An arginine on one helix of the target, a DUF305 domain-containing protein from Deinococcus, faces a cluster of acidic side chains on a 63-residue minibinder. Around it lies a mostly helical site that mixes charged and amide side chains with small hydrophobic patches. Nothing here has been measured in the laboratory: every structure and outcome is a computed prediction.

Target sequence: MRKTLLTVLALGALPTPALAQMNHGTMHMATPATGMNPPMDLSALKAMTGKAFDRAFLSMMIPHHQAAVAMSQAVLGTRDPKVKAWANTIIRDQNREIAQMNTLLKSYGGADSEMQASMMGDMASSVKSASNKDRAFVQGMIPHHASAIDMANLALQKSQNLSVLGLARDITRAQAAEMYDFKAYLLR

Starting binder sequence: DKKRKKLKKKLSWLEFRLEILEDRVQDIEENGPEDDPDEEEELQELIEIVKENIADVREQLAQ

Co-folded model of the target and the binder:
């Protein structure tokens, strides 16, 4: 509800249906839509062009990144060295990308407050409250990364600013690689 | 009314972001930087920006 402008993701951050099958009795053979987060509604962003698009994209991605940072910090107490390494990498790299986006937004006159507010939320609570924080982190991060890639893919198609295009490329590369790692983790 | 609700939401988000940034700085100070010795300085720059934004929103809410 706090992200009502995100009708694509109206029901929260849940695992994607694309998790590979594992035959361990209760392991899901094909991921149903139940328990997964809905796709992010990007219709407003898709309708924008030019500098307004760039400004909206950057304004939305900042709080989206902040949610990933907060989820990662919630799991730093983990004893799993892979999860700890992933969390530290996400925190460092995504805070650095937030700094880049803040700098870019200066050339657009600051953030689009309405688009930015549409993405403000708290996703760290689901990790903090989970009985298996490592699994909650990995499962929650997959759909979160997918929506970042969807926004970055729009930026790759629509932006004419090389710095925005470079950021979108970097987000897509890093977060797709991380999604592979997270899915591989869950398959084992 | 609606403007005030938006400002309160923004303030809560900024305060949460500040908490997260300060917790990261504390983690680095306790455990050391991994492979990026510049991270803490970059975090302090982000913290200063967030603190300025908090002050601005609080000033608007006080009016």

That arginine is the target's Arg92. Together with nearby Arg96, it meets the binder's connecting loop and second helix, while the binder's first helix presents Trp13, Phe16, Arg17, Ile20 and Arg24 to the adjoining surface. Each variant makes one or two substitutions in the current lead, the best binder so far, which is initially the starting design.

The first variant puts tyrosine in place of Asp27, on the first helix, and outperforms the starting design in silico. The aspartate only grazes the target's Leu76 and Asn88, whereas the tyrosine rests against Leu76. An aromatic ring probably offers this leucine a better partner than a short, charged side chain can. Tyr27 is carried forward in the current lead.

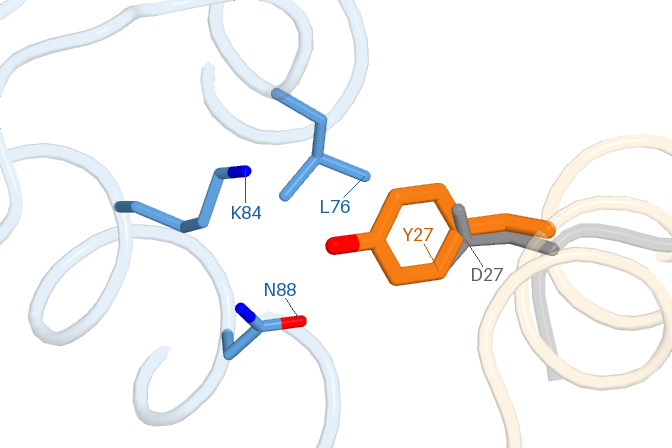
Tyrosine (orange) in place of the binder's Asp27 (gray), with the target's Leu76, Lys84 and Asn88 in blue. Dashes in these pictures mark polar contacts in a single prediction; the text goes by what most predictions agree on, which may be fewer bonds.

With methionine in place of Phe16 and tyrosine in place of Arg24, the binder comes out far behind in the prediction. In the current lead, Phe16 covers the target's Ala70, while Arg24 hydrogen-bonds to the target's Asn88 and lies against Ile91. The variant cannot be placed reliably on the target, so its contacts are unknown, and the pair alone does not show which first-helix substitution is responsible.

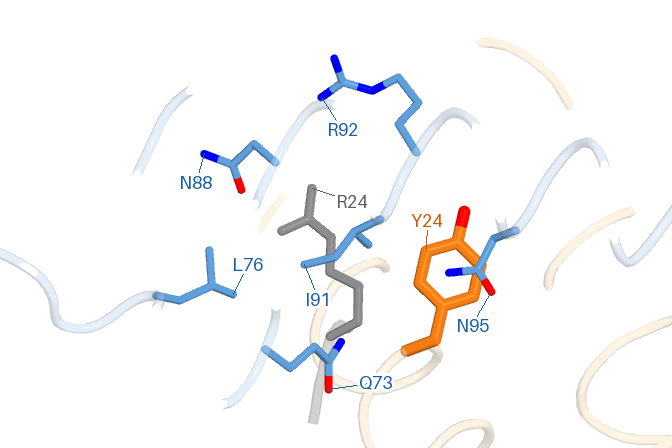
Tyrosine in place of Arg24, with target residues including Asn88, Ile91 and Arg92.

Leucine in place of Arg24, with no other change, gives a much poorer predicted binder. Arg24 sits close to the target's Arg92, so removing its positive charge might seem helpful, yet no dependable binding arrangement emerges. Leucine cannot supply the side-chain hydrogen bond to the target's Asn88, and arginine's reach and polar tip plausibly outweigh the repulsion.

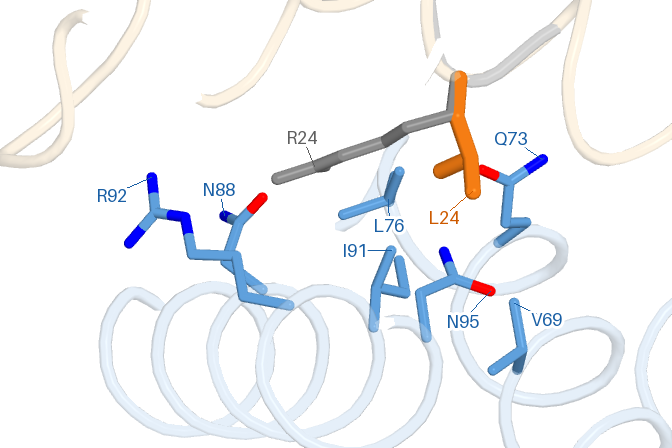
Leucine in place of Arg24, overlaid on the earlier design's pose, with target residues including Asn88, Ile91 and Arg92.

On the second helix, glutamine in place of Glu39 makes the modelled interface deteriorate sharply. In the current lead, the glutamate lies against the target's Arg92 and forms a salt bridge with it. Glutamine has nearly the same shape but no charge, which suggests that the charge matters here. The variant's position is too uncertain for new contacts to be described.

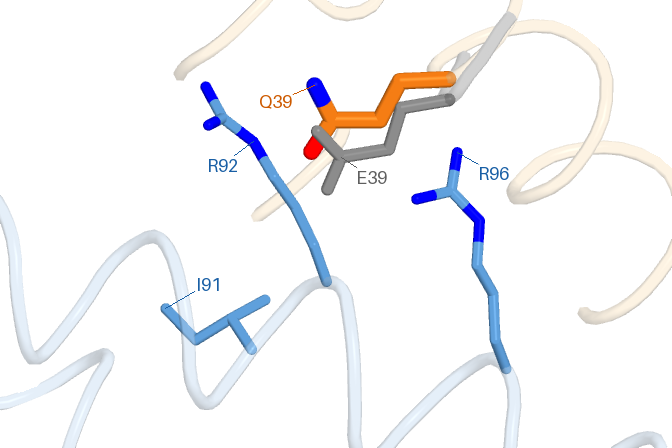
Glutamine in place of Glu39, overlaid on the earlier design's pose, with the target's Ile91, Arg92 and Arg96.

A variant with phenylalanine in place of Trp13 comes out about level with the current lead in the prediction. The smaller ring keeps tryptophan's contacts with the target's Ile62, Pro63, Gln66 and Met120, and adds Gln116. Packing shifts elsewhere on the first helix, and the binder's Lys9 and Arg17 lose their hydrogen bonds to the target's Ala117 backbone and Gln66, respectively. Gains and losses may cancel, and Trp13 stays.

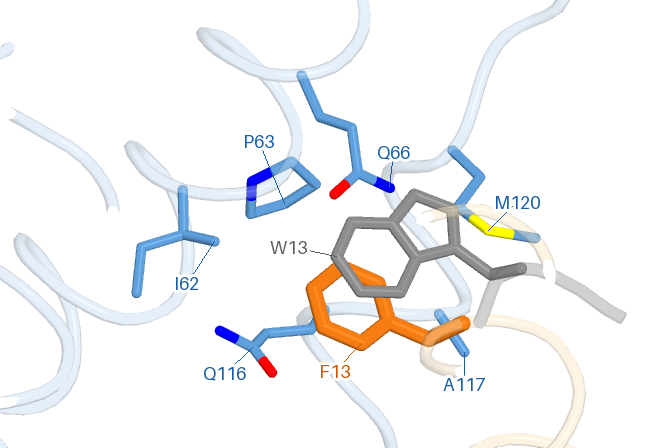
Phenylalanine in place of Trp13, with target residues including Ile62, Pro63, Gln66, Gln116 and Met120.

Asparagine in place of Glu39 leaves the design far less likely to bind, by the model, and without a well-defined position on the target. Asparagine is both neutral and shorter, so it cannot reproduce the salt bridge to the target's Arg92. Since glutamine keeps the length and also fares badly, lost charge is the simplest explanation for both results.

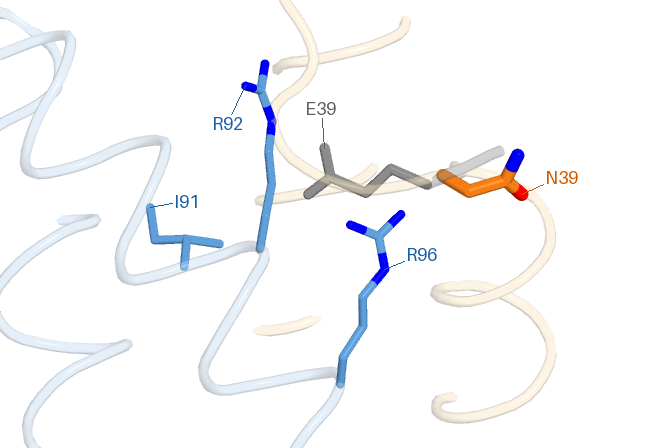
Asparagine in place of Glu39, overlaid on the earlier design's pose, with the target's Ile91, Arg92 and Arg96.

The next variant combines valine in place of Ile20 with valine in place of Ile49, and it comes out ahead in the prediction. Val20 still sits on the target's Ala70 but gives up isoleucine's packing and backbone hydrogen bond with Gln73. On the second helix, Val49 brushes the target's Asn102, where Ile49 has no lasting contact. The binder's Trp13 also loses its contact with the target's Ile62. These changes do not explain the gain, and neither substitution can be credited alone. Both enter the current lead.

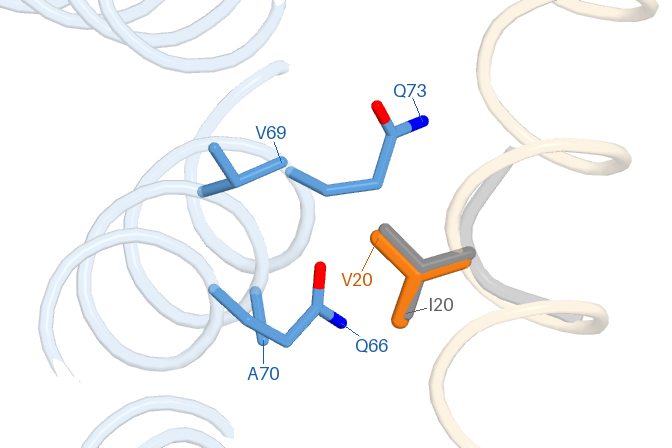
Valine in place of Ile20, with the target's Gln66, Val69, Ala70 and Gln73.

Arginine in place of Lys3, together with asparagine in place of Leu46, underperforms badly in silico. Position 3 makes no steady contact with either side chain. Leu46, on the second helix, fits against the target's Asn95 and Ala99, which asparagine only skims. The first helix gains some contacts, but its Val20 leaves the target's Ala70. Loss of leucine's nonpolar packing is the likelier cause, although the pair does not isolate it.

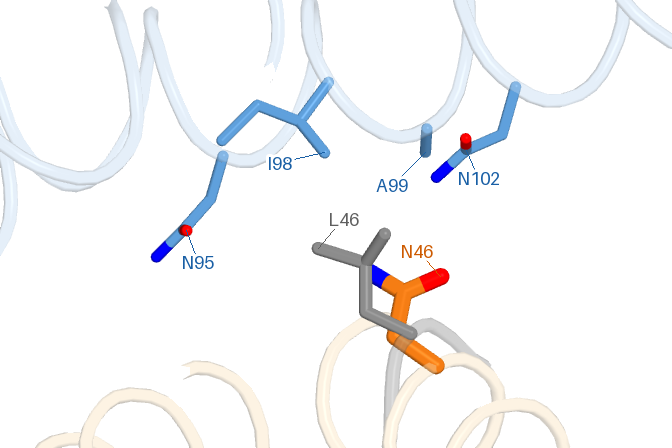
Asparagine in place of Leu46, with the target's Asn95, Ile98, Ala99 and Asn102.

When leucine in place of Ile28 accompanies asparagine in place of Leu46, the modelled interface again deteriorates greatly. Neither side chain at position 28, on the first helix, engages the target steadily. Asn46 once more scarcely reaches the target's Asn95 and Ala99, and the binder's Phe16 and Val20 both lose the target's Ala70. A similar result with a different partner substitution strengthens the suspicion that position 46 is responsible.

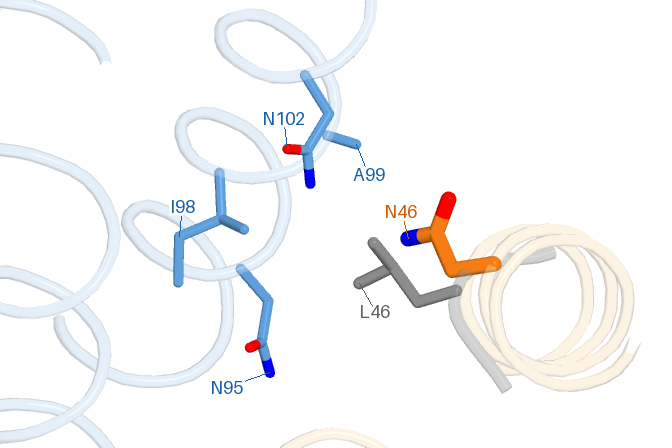
Asparagine in place of Leu46, shown beside Asn95, Ile98, Ala99 and Asn102 of the target.

Phenylalanine in place of Trp13, paired with asparagine in place of Asp23, yields a far poorer predicted binder. Either ring at position 13 meets the target's Pro63, Gln66 and Met120, and either side chain at position 23, further along the same helix, only grazes the target's Gln73. The binder's Arg17 gains a hydrogen bond to the target's Asn95, while its Val20 loses the target's Ala70. Such modest shifts do not readily account for so large a drop.

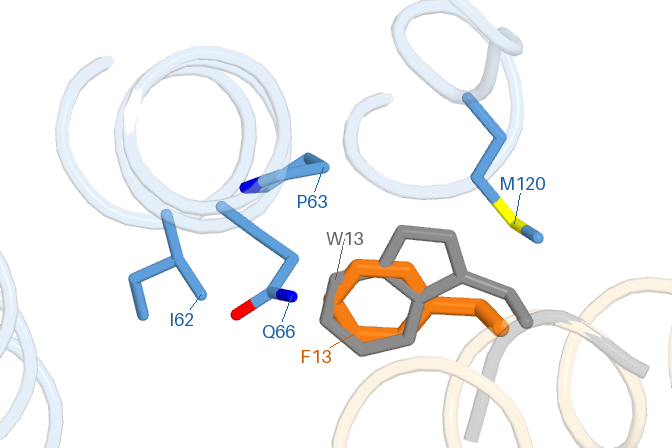
Phenylalanine in place of Trp13, with the target's Ile62, Pro63, Gln66 and Met120.

With glutamine in place of Leu21 and aspartate in place of Glu42, the design is much less likely to bind, by the model. In the current lead, Leu21 on the first helix lightly touches the target's Asn95, and Glu42 on the second forms a salt bridge with the target's Arg96. The variant has no trustworthy placement. Aspartate may be too short for the bridge, or glutamine may disturb packing between the binder's helices, but the two effects cannot be separated.

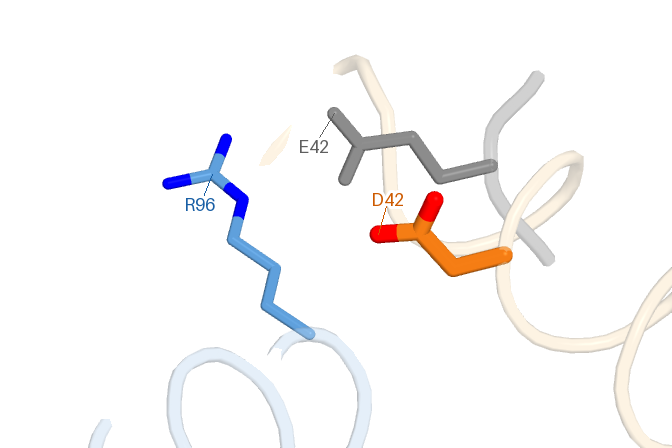
Aspartate in place of Glu42, with the target's Arg96.

Phenylalanine in place of Trp13, now alone in the current lead with its two new valines, underperforms in silico. The ring retains the target's Pro63, Gln66 and Met120 and adds Ile62 and Gln116, so the contacts offer no clear reason. A substitution that is neutral in one background can evidently carry a cost in another. The loss is smaller than when Asn23 is also present, suggesting that the change at position 23 does harm of its own in that pair.

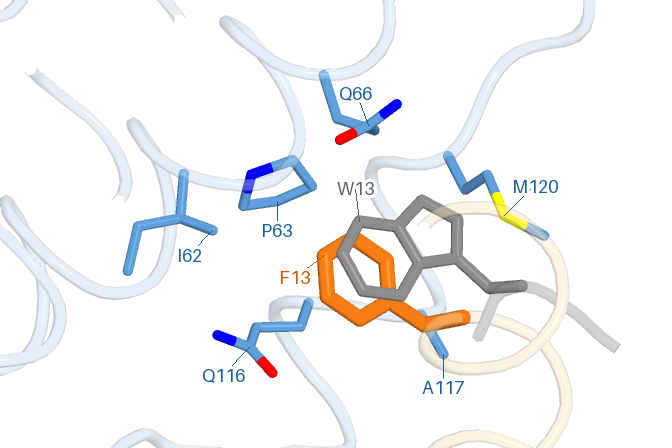
Phenylalanine in place of Trp13, with the target's Ile62, Pro63, Gln66, Gln116, Ala117 and Met120.

Glutamate in place of Asp38, on the second helix, leaves the modelled interface essentially as good as before. Aspartate makes only glancing contact with the target's Arg96, and the longer glutamate finds no steady partner. There appears to be little to lose here, and the current lead stands.

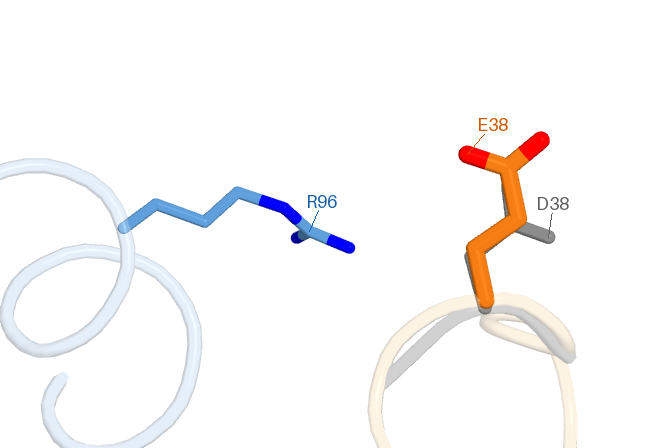
Glutamate in place of Asp38, with the target's Arg96.

Serine in place of Asp38 performs on a par with the current lead in silico. Like aspartate, it just brushes the target's Arg96, while the binder's Arg17 gains a hydrogen bond to the target's Asn95. The charge at position 38 thus seems dispensable, unlike that of its neighbour Glu39. With no clear gain, Asp38 is retained.

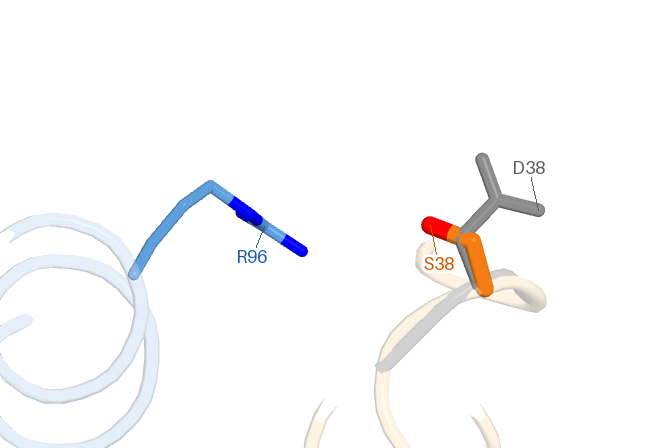
Serine in place of Asp38, with the old binder overlaid on the new pose beside the target's Arg96.

A variant carrying asparagine in place of Phe16 is about as likely to bind, by the model, as the current lead. Phenylalanine's contact with the target's Ala70 gives way to one between asparagine and the target's Met123, and the binder's Lys10 settles against the target's Met120. These new contacts may compensate for the missing ring. The substitution is not carried forward.

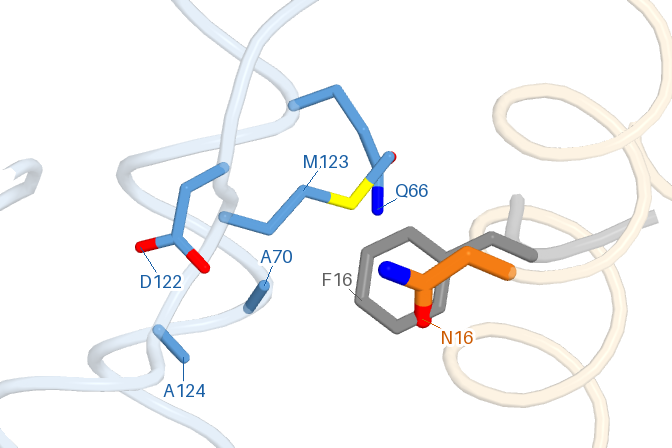
Asparagine in place of Phe16, with target residues including Gln66, Ala70 and Met123.

Valine in place of Leu43, combined with asparagine in place of Leu46, comes out far behind in the prediction. Position 43 has only marginal contact with the target's Asn95 before and after. Asn46 again lacks leucine's close fit to the target's Asn95 and Ala99. Elsewhere, the binder's Trp13 trades the target's Gln66 for Ile62, and its Val20 loses the target's Ala70. Every variant containing Asn46 suffers heavily, which implicates that substitution, although it is never tested alone.

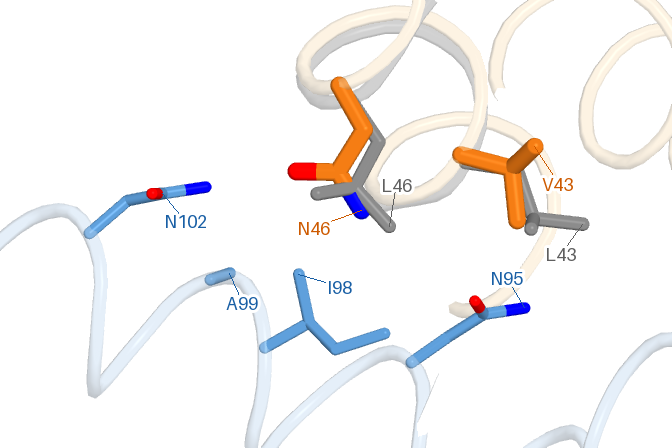
Asparagine in place of Leu46 and valine in place of Leu43, with the target's Asn95, Ile98, Ala99 and Asn102.

The best design overall therefore carries tyrosine in place of Asp27, valine in place of Ile20 and valine in place of Ile49. It is a far better predicted binder than the starting design, and its interface is modelled with confidence.

Final binder sequence: DKKRKKLKKKLSWLEFRLEVLEDRVQYIEENGPEDDPDEEEELQELIEVVKENIADVREQLAQ

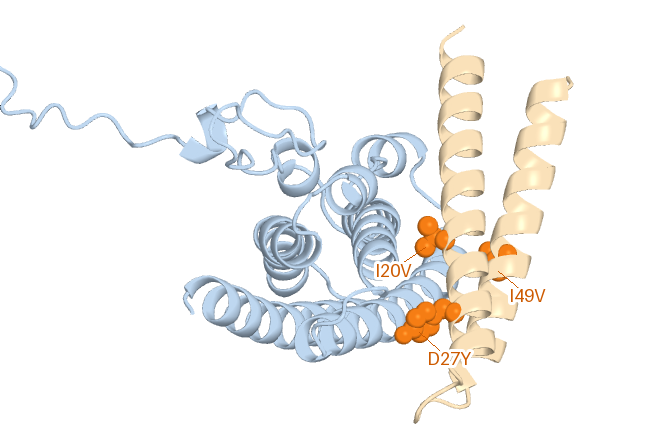
The whole final complex, with the target in pale blue, the binder in pale orange and the side chains that differ from the start as orange spheres.

Against this target, the predictions favor a first helix that covers scattered nonpolar patches: tyrosine at position 27 for the target's Leu76, and tryptophan at 13 for its Pro63, Gln66 and Met120. Valine at 20, over the target's Ala70, is favored as a pair with valine at 49. Long basic side chains supply the polar contacts, notably the binder's Arg24, which reaches the target's Asn88 and Ile91. The binder's Lys6, Lys9 and Arg17 engage the target's Glu114, Ala117 and Gln66, respectively, though their importance is untested.

Opposite the target's Arg92 and Arg96, the predictions favor an acidic surface made of the binder's Glu34, Asp36, Glu39 and Glu42, with the clearest evidence for Glu39. They also favor keeping leucine at 46 against the target's Asn95 and Ala99. Position 38 tolerates glutamate or serine, and position 16 tolerates asparagine. By the model, the substitutions to avoid are neutral amides at 39, loss of arginine at 24, phenylalanine at 13 once the valines are present and, on the evidence of paired changes, asparagine at 46 or 23 and glutamine at 21 combined with aspartate at 42.